# Designing an antibody Fv against a LytTR domain

This site posed a problem of mixed chemistry: exposed aromatic rings lay among acidic, basic and polar side chains, across several strands, their loops and a stretch of helix. Covering a ring is generally favorable, but burying a neighboring charge without a partner is costly. The target was a LytTR family DNA-binding domain-containing protein from Lactobacillaceae.

Target sequence: MVQIDQIIAIEVFENELTIYTHEKIYRLRGQLKKMTERINDGNFVQISKNTVINLNHLDSLETAFSGNMTAFLTDDLKFSVSRKYLTELKGQLGM

Starting Fv: VH: EVQLVQSGAEVKKPGESLKISCKGSGYTFTDYDMHWVRQAPGQRLEWMGSIDTDNGKPAYNQKFKDRFVFSLDTSVSTAYLQISSLKAEDTAVYYCARAYNLFLGYWGQGTTVTVSS VL: DIQMTQSPSSVSASVGDRVTITCSASQGIDNWLNWYQQKPGKAPKLLIYHRSLLKSGVPSRFSGSGSGTDFTLTISSLQPEDFATYYCQYADPYSYTFGGGTKLEIK

All structures and outcomes here were computed, and no affinity was measured. Numbering is sequential along each chain. Binder residues carry VH or VL, and unprefixed residues are the target's. Each step began from the best design so far, called the parent sequence, and only predicted improvements were carried forward.

## The CDR3 loops and the K78 to S80 strand

Step 1 was VH L102->T, and with it introduced, predicted binding stayed about the same. This CDR-H3 leucine had rested against K78, and the smaller threonine did too, which suggested that leucine's full bulk was unnecessary for that contact.

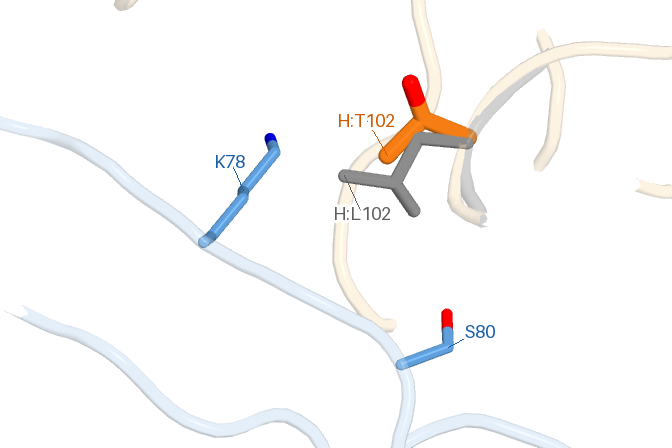
VH L102->T beside K78 and S80, with the old side chain in gray, the new one in orange and target residues in blue. These views use one predicted model apiece and draw its polar contacts as dashes; the description keeps to bonds found in a majority of the models.

In step 2, the VL Y90->L change decreased the binder's predicted affinity. The CDR-L3 tyrosine had hydrogen-bonded to K78, whereas leucine made no lasting target contact, and VL D30 also fitted less closely against that lysine. Losing a polar partner for K78 was the likely cost.

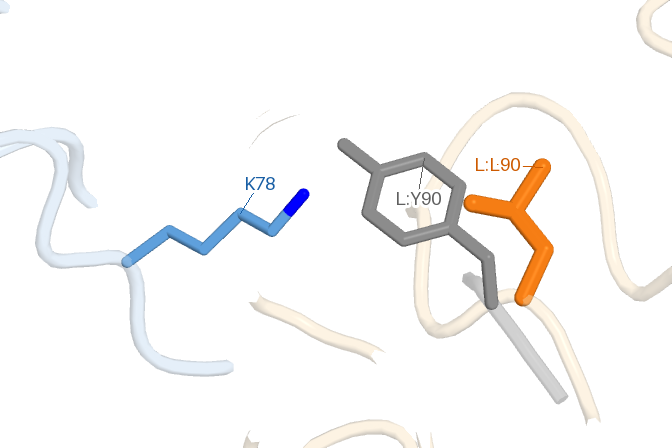
VL Y90->L beside K78.

Step 3 combined VH K57->H with VH N101->D, which rendered the binder far less potent in the prediction. VH K57 in CDR-H2 had only grazed S66, while VH N101 in CDR-H3 had lain against F79 and hydrogen-bonded to the side chain and backbone of S80. The variant could not be placed reliably, so its contacts were unknown. Trading an amide for a charge that cannot donate hydrogen bonds was a plausible cause, but neither change was tested alone.

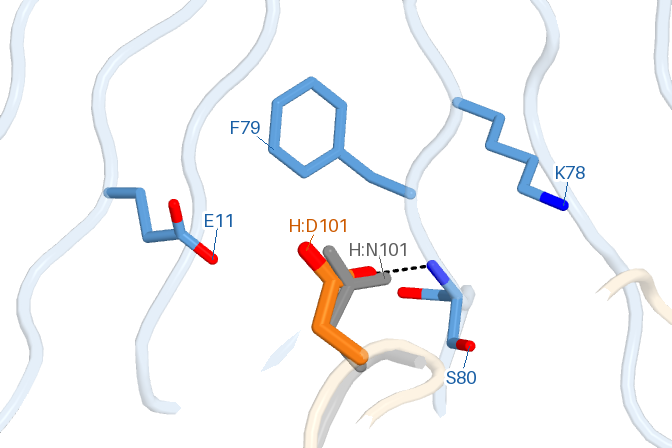
VH N101->D with E11, K78, F79 and S80.

When VH L102->E was introduced in step 4, predicted binding weakened. Glutamate formed no salt bridge with nearby K78, giving up leucine's contact there to hydrogen-bond with S80. Since threonine had been tolerated, the trouble was probably a partly buried charge more than polarity itself.

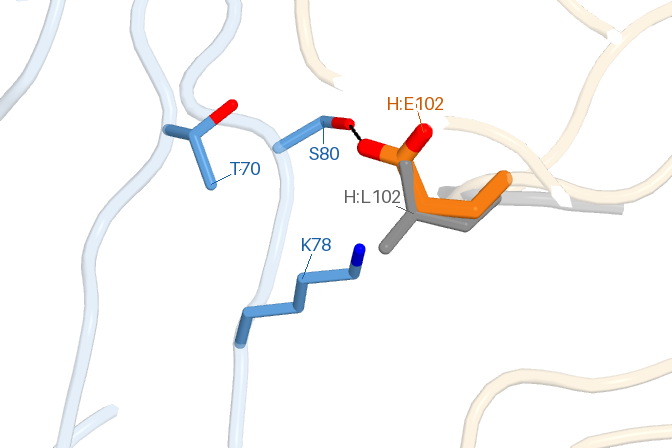
VH L102->E with T70, K78 and S80.

## CDR-H2 near R83 and CDR-H3 near F13

The VH N55->L change in step 5 left predicted affinity essentially unaltered. Asparagine had only brushed R83, and leucine settled against it more fully. Extra nonpolar contact with this charged helix residue apparently offered little.

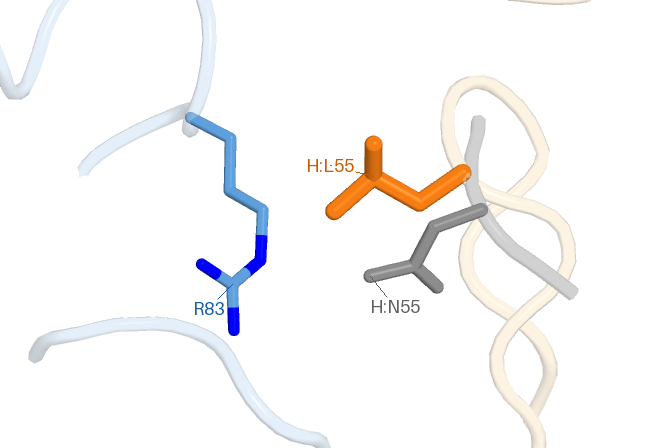
VH N55->L beside R83.

In step 6, VH P58->S made the binder neither more nor less potent in the model. Neither residue held a contact with the target from this CDR-H2 position. The contacts of VH W47 with F65 and VL P93 with T70 disappeared without an evident penalty.

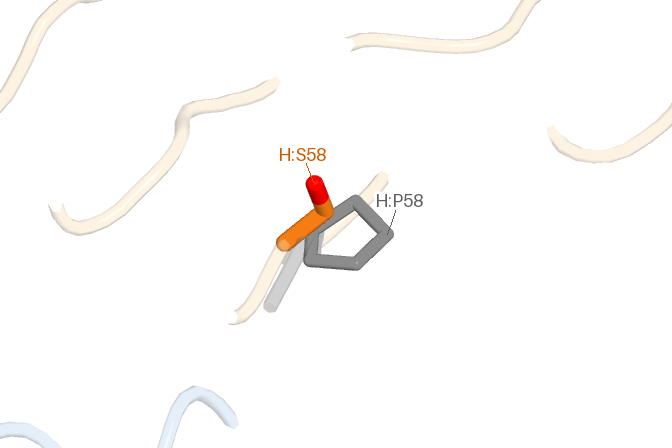
VH P58->S, with no target residue near enough to be drawn.

With VH Y100->R and VH F103->R introduced together in step 7, predicted binding weakened greatly. Both CDR-H3 rings had leaned on F13, and the tyrosine had also hydrogen-bonded to the backbones of V12 and N50. No trustworthy arrangement of the new complex emerged. Replacing the aromatic cover of F13 with neighboring positive charges probably disrupted that patch.

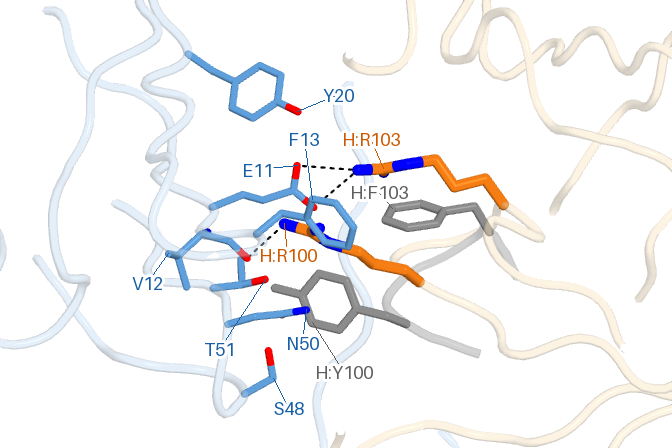
VH Y100->R and VH F103->R amid target residues including E11, V12, F13 and N50.

Step 8 paired VH D52->M with VH Y100->R, and these changes decreased predicted affinity. Methionine touched N68 and R83 but could not keep the aspartate's salt bridge to R83, which VH D54 picked up. Arginine bridged to E11 and retained the V12 backbone bond, while losing the F13 contact. Either change could have been responsible, although the milder loss hinted that VH F103->R had contributed in step 7.

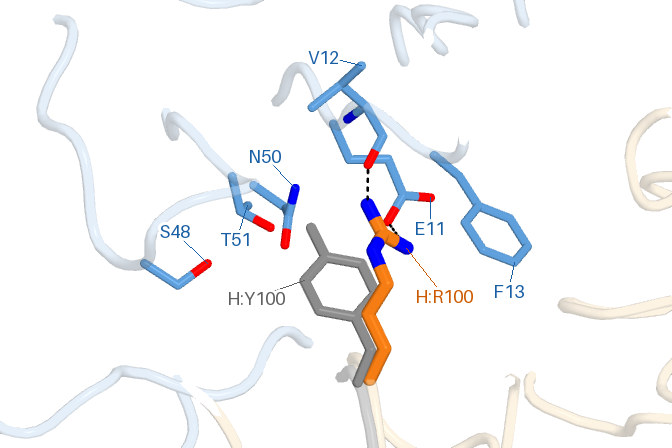
VH Y100->R with E11, V12, F13 and N50 among its neighbors.

## The VL side of the interface

In step 9, VL K55->R rendered the binder more potent in the prediction and entered the parent sequence. Like lysine, the CDR-L2 arginine lay against F13 and formed a salt bridge with E14. Elsewhere, VH N101 gained a hydrogen bond to E11, but that had also appeared in losing variants. The flat guanidinium group may simply have suited an adjacent ring and carboxylate better.

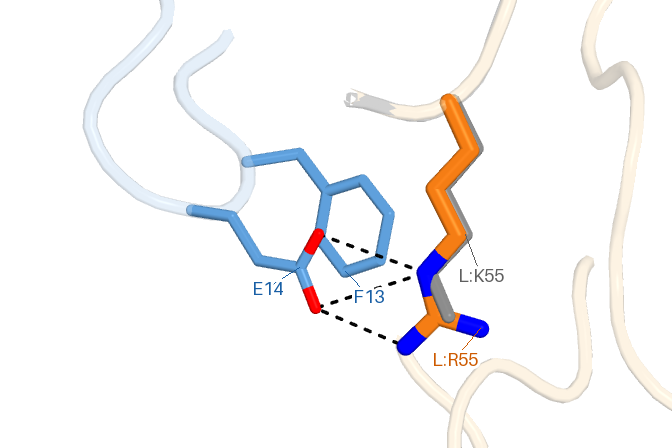
VL K55->R beside F13 and E14.

Once VL Y49->S was introduced in step 10, predicted binding fell sharply. This framework tyrosine had covered F13 and hydrogen-bonded to R27, and serine reached neither. VH F103 lost its hold on F13 too, suggesting that a large side chain here helped organize the patch across both chains.

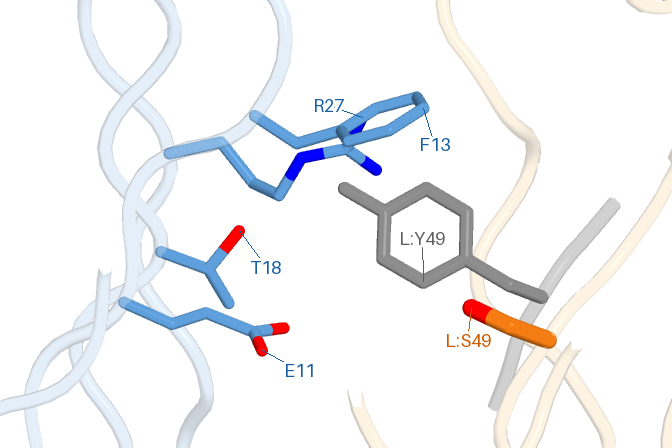
VL Y49->S with E11, F13, T18 and R27.

The VL D92->E change in step 11 did not appreciably alter computed affinity. This CDR-L3 position exchanged a glancing contact with K78 for an equally faint one with F65. New contacts elsewhere, including a hydrogen bond from VL Y94 to T63, brought no clear benefit.

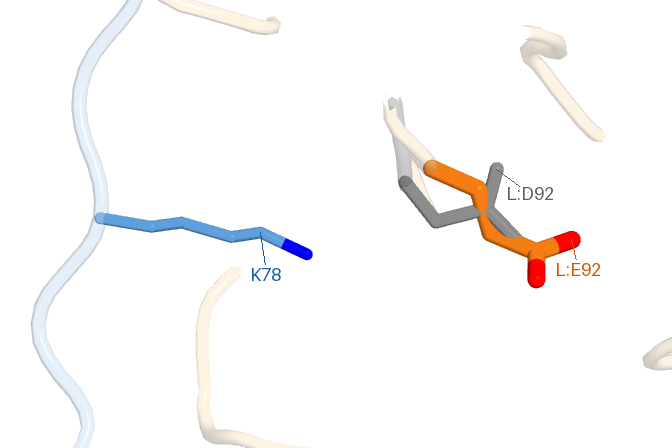
VL D92->E near K78.

## The K49 and N50 loop

In step 12, VH Y100->D made the binder more potent in the model, and it joined VL R55 in the parent sequence. Tyrosine had been resting on N50 and bonding to its backbone. Aspartate hydrogen-bonded to N50 and touched F13, while VH D31 and VH Y32 closed in on K49. A short acidic residue may have let this lysine-bearing loop sit closer than a bulky tyrosine or arginine allowed.

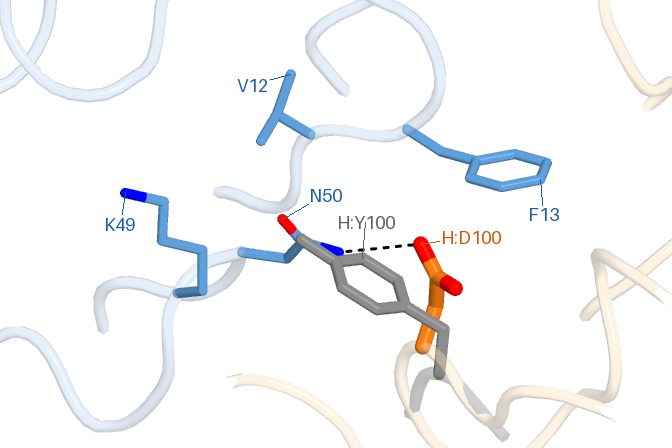
VH Y100->D with V12, F13, K49 and N50.

When VH Y32->F was introduced in step 13, predicted binding held about level. The CDR-H1 ring still lay against K49 and N50, and only the hydrogen bond to N50 was lost. The hydroxyl therefore seemed dispensable.

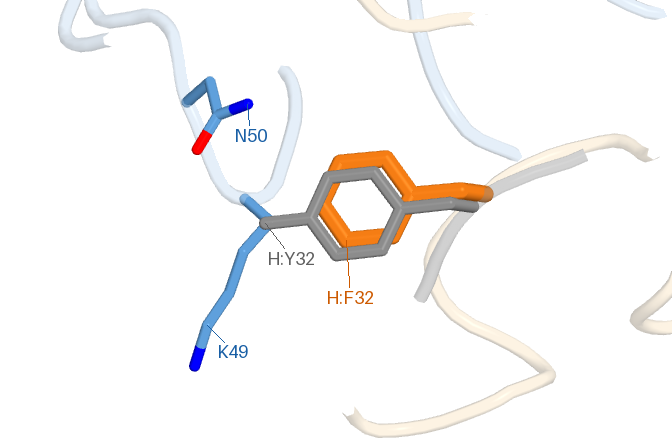
VH Y32->F beside K49 and N50.

## The F65 and F13 patches

In step 14, the changes VH A59->M and VL Y90->D together decreased predicted affinity. The CDR-H2 alanine had fitted against F65, whereas methionine merely skimmed A64. F65 also lost its contact with VH W47 and its backbone bond to VL P93. Aspartate, like leucine in step 2, failed to keep the tyrosine's bond to K78. Crowding near F65 and the missing lysine partner could both have mattered.

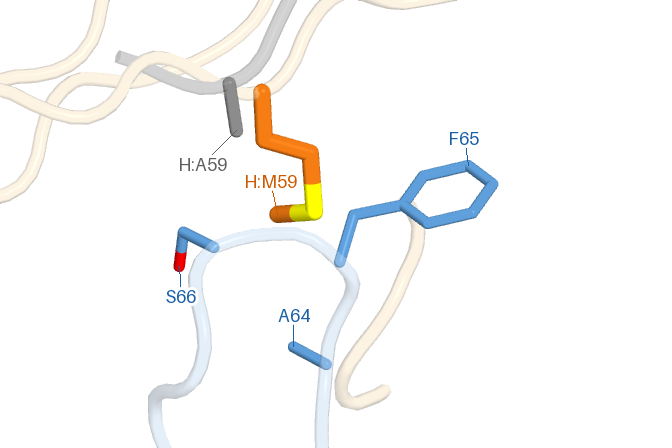
VH A59->M with A64, F65 and S66.

VL Y49->R, in step 15, left the binder's modelled potency about where it was. Arginine preserved the tyrosine's F13 contact and added a salt bridge to E11 and a hydrogen bond to T18. It also put a positive charge near R27, its former hydrogen-bond partner, perhaps offsetting those gains. Set beside serine, this suggested that reaching F13 mattered more than being aromatic.

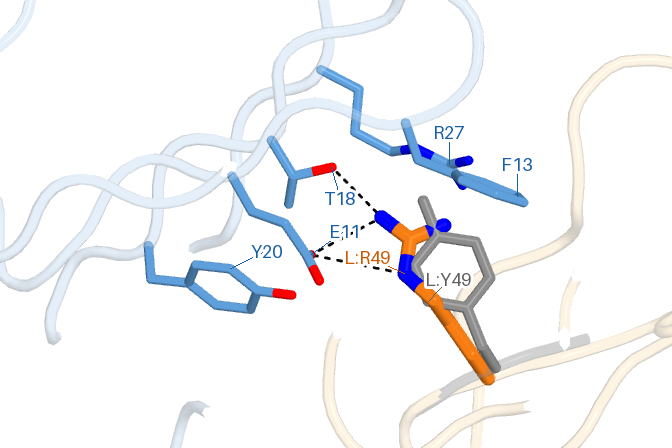
VL Y49->R with E11, F13, T18, Y20 and R27.

With VL R55->L introduced in step 16, predicted binding weakened. Leucine still touched F13 but could not pair with E14, and VL L46 and VL Y49 both slipped off F13. The order of arginine, then lysine, then leucine was consistent with a need for a long, positively charged side chain here.

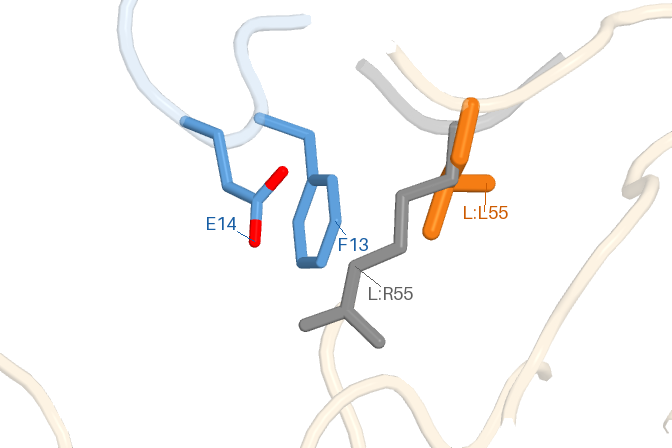
VL R55->L beside F13 and E14.

## The K84 edge and the strands around T70

In step 17, the VH T30->G change made no real difference to predicted affinity. The CDR-H1 threonine had hydrogen-bonded to K84, which glycine scarcely reached. That bond was probably worth little, as is common where water can substitute.

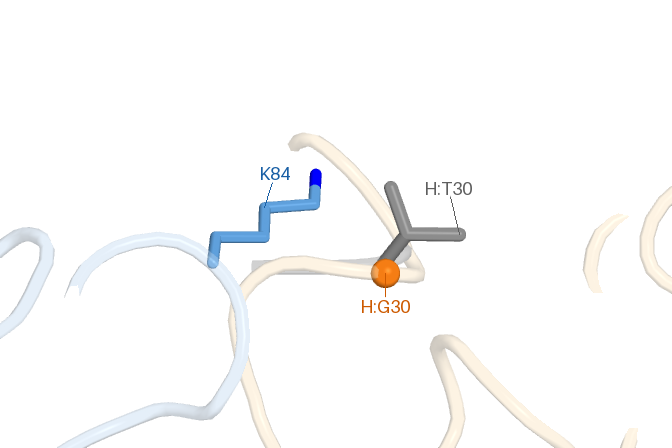
VH T30->G near K84.

Step 18 combined VH L102->F with VL P93->N, which rendered the binder more potent in the prediction, and both were kept. Phenylalanine extended leucine's K78 contact to T70 and F79. In CDR-L3, asparagine retained proline's A64 contact and backbone bond to F65, and traded nonpolar contact with T70 and F72 for a hydrogen bond to T70. Fuller coverage of the strands and the new polar bond were both plausible contributors, but their effects were not separated.

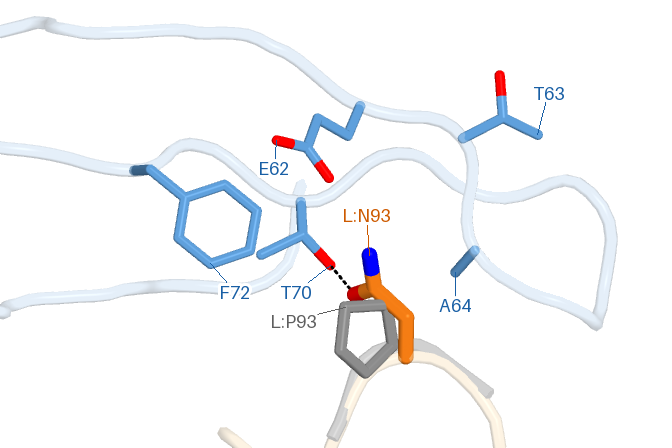
VL P93->N with E62, T63, A64, T70 and F72.

## The whole interface

The best design carried VH Y100->D, VH L102->F, VL K55->R and VL P93->N. It was predicted to bind far better than the starting Fv, with a confidently modelled interface.

Final Fv: VH: EVQLVQSGAEVKKPGESLKISCKGSGYTFTDYDMHWVRQAPGQRLEWMGSIDTDNGKPAYNQKFKDRFVFSLDTSVSTAYLQISSLKAEDTAVYYCARADNFFLGYWGQGTTVTVSS VL: DIQMTQSPSSVSASVGDRVTITCSASQGIDNWLNWYQQKPGKAPKLLIYHRSLLRSGVPSRFSGSGSGTDFTLTISSLQPEDFATYYCQYADNYSYTFGGGTKLEIK

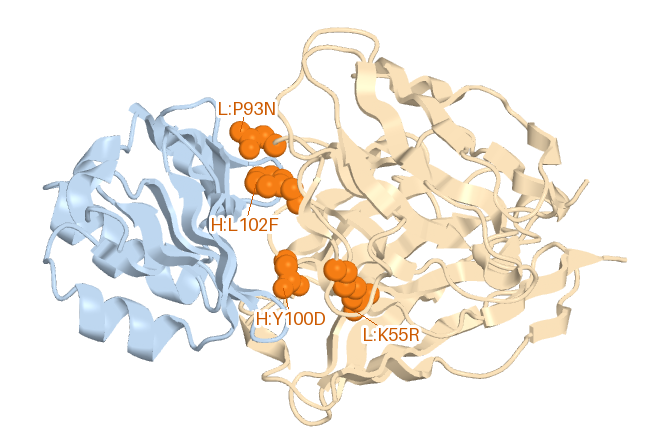
The final complex, with the target in pale blue, the binder in pale orange and side chains that differ from the start as orange spheres.

The predictions favored enclosing F13 with substantial side chains from both chains, including VH F103, VH Y106 and a tyrosine or arginine at VL 49. Beside them, VL 55 did best with a positive charge for E14, preferably arginine. At VH 100, a short aspartate bonding to N50 was favored over tyrosine.

Along the K78 to S80 strand, the favored arrangement kept VL Y90 as a hydrogen-bond partner for K78, supported by VL D30 and VL W32, and kept the neutral amide of VH N101. VH 102 suited uncharged residues, with the best result coming from phenylalanine together with VL N93. Individual changes at VH 30, VH 32, VH 55, VH 58 and VL 92 made little difference.

The predictions argued against shrinking VL 49 to serine, removing the charge at VL 55, losing the tyrosine at VL 90 or placing glutamate at VH 102. Arginines at VH 100 and VH 103, aspartate at VH 101, histidine at VH 57 and methionines at VH 52 and VH 59 appeared only in unfavorable pairs, so the case against each was less certain.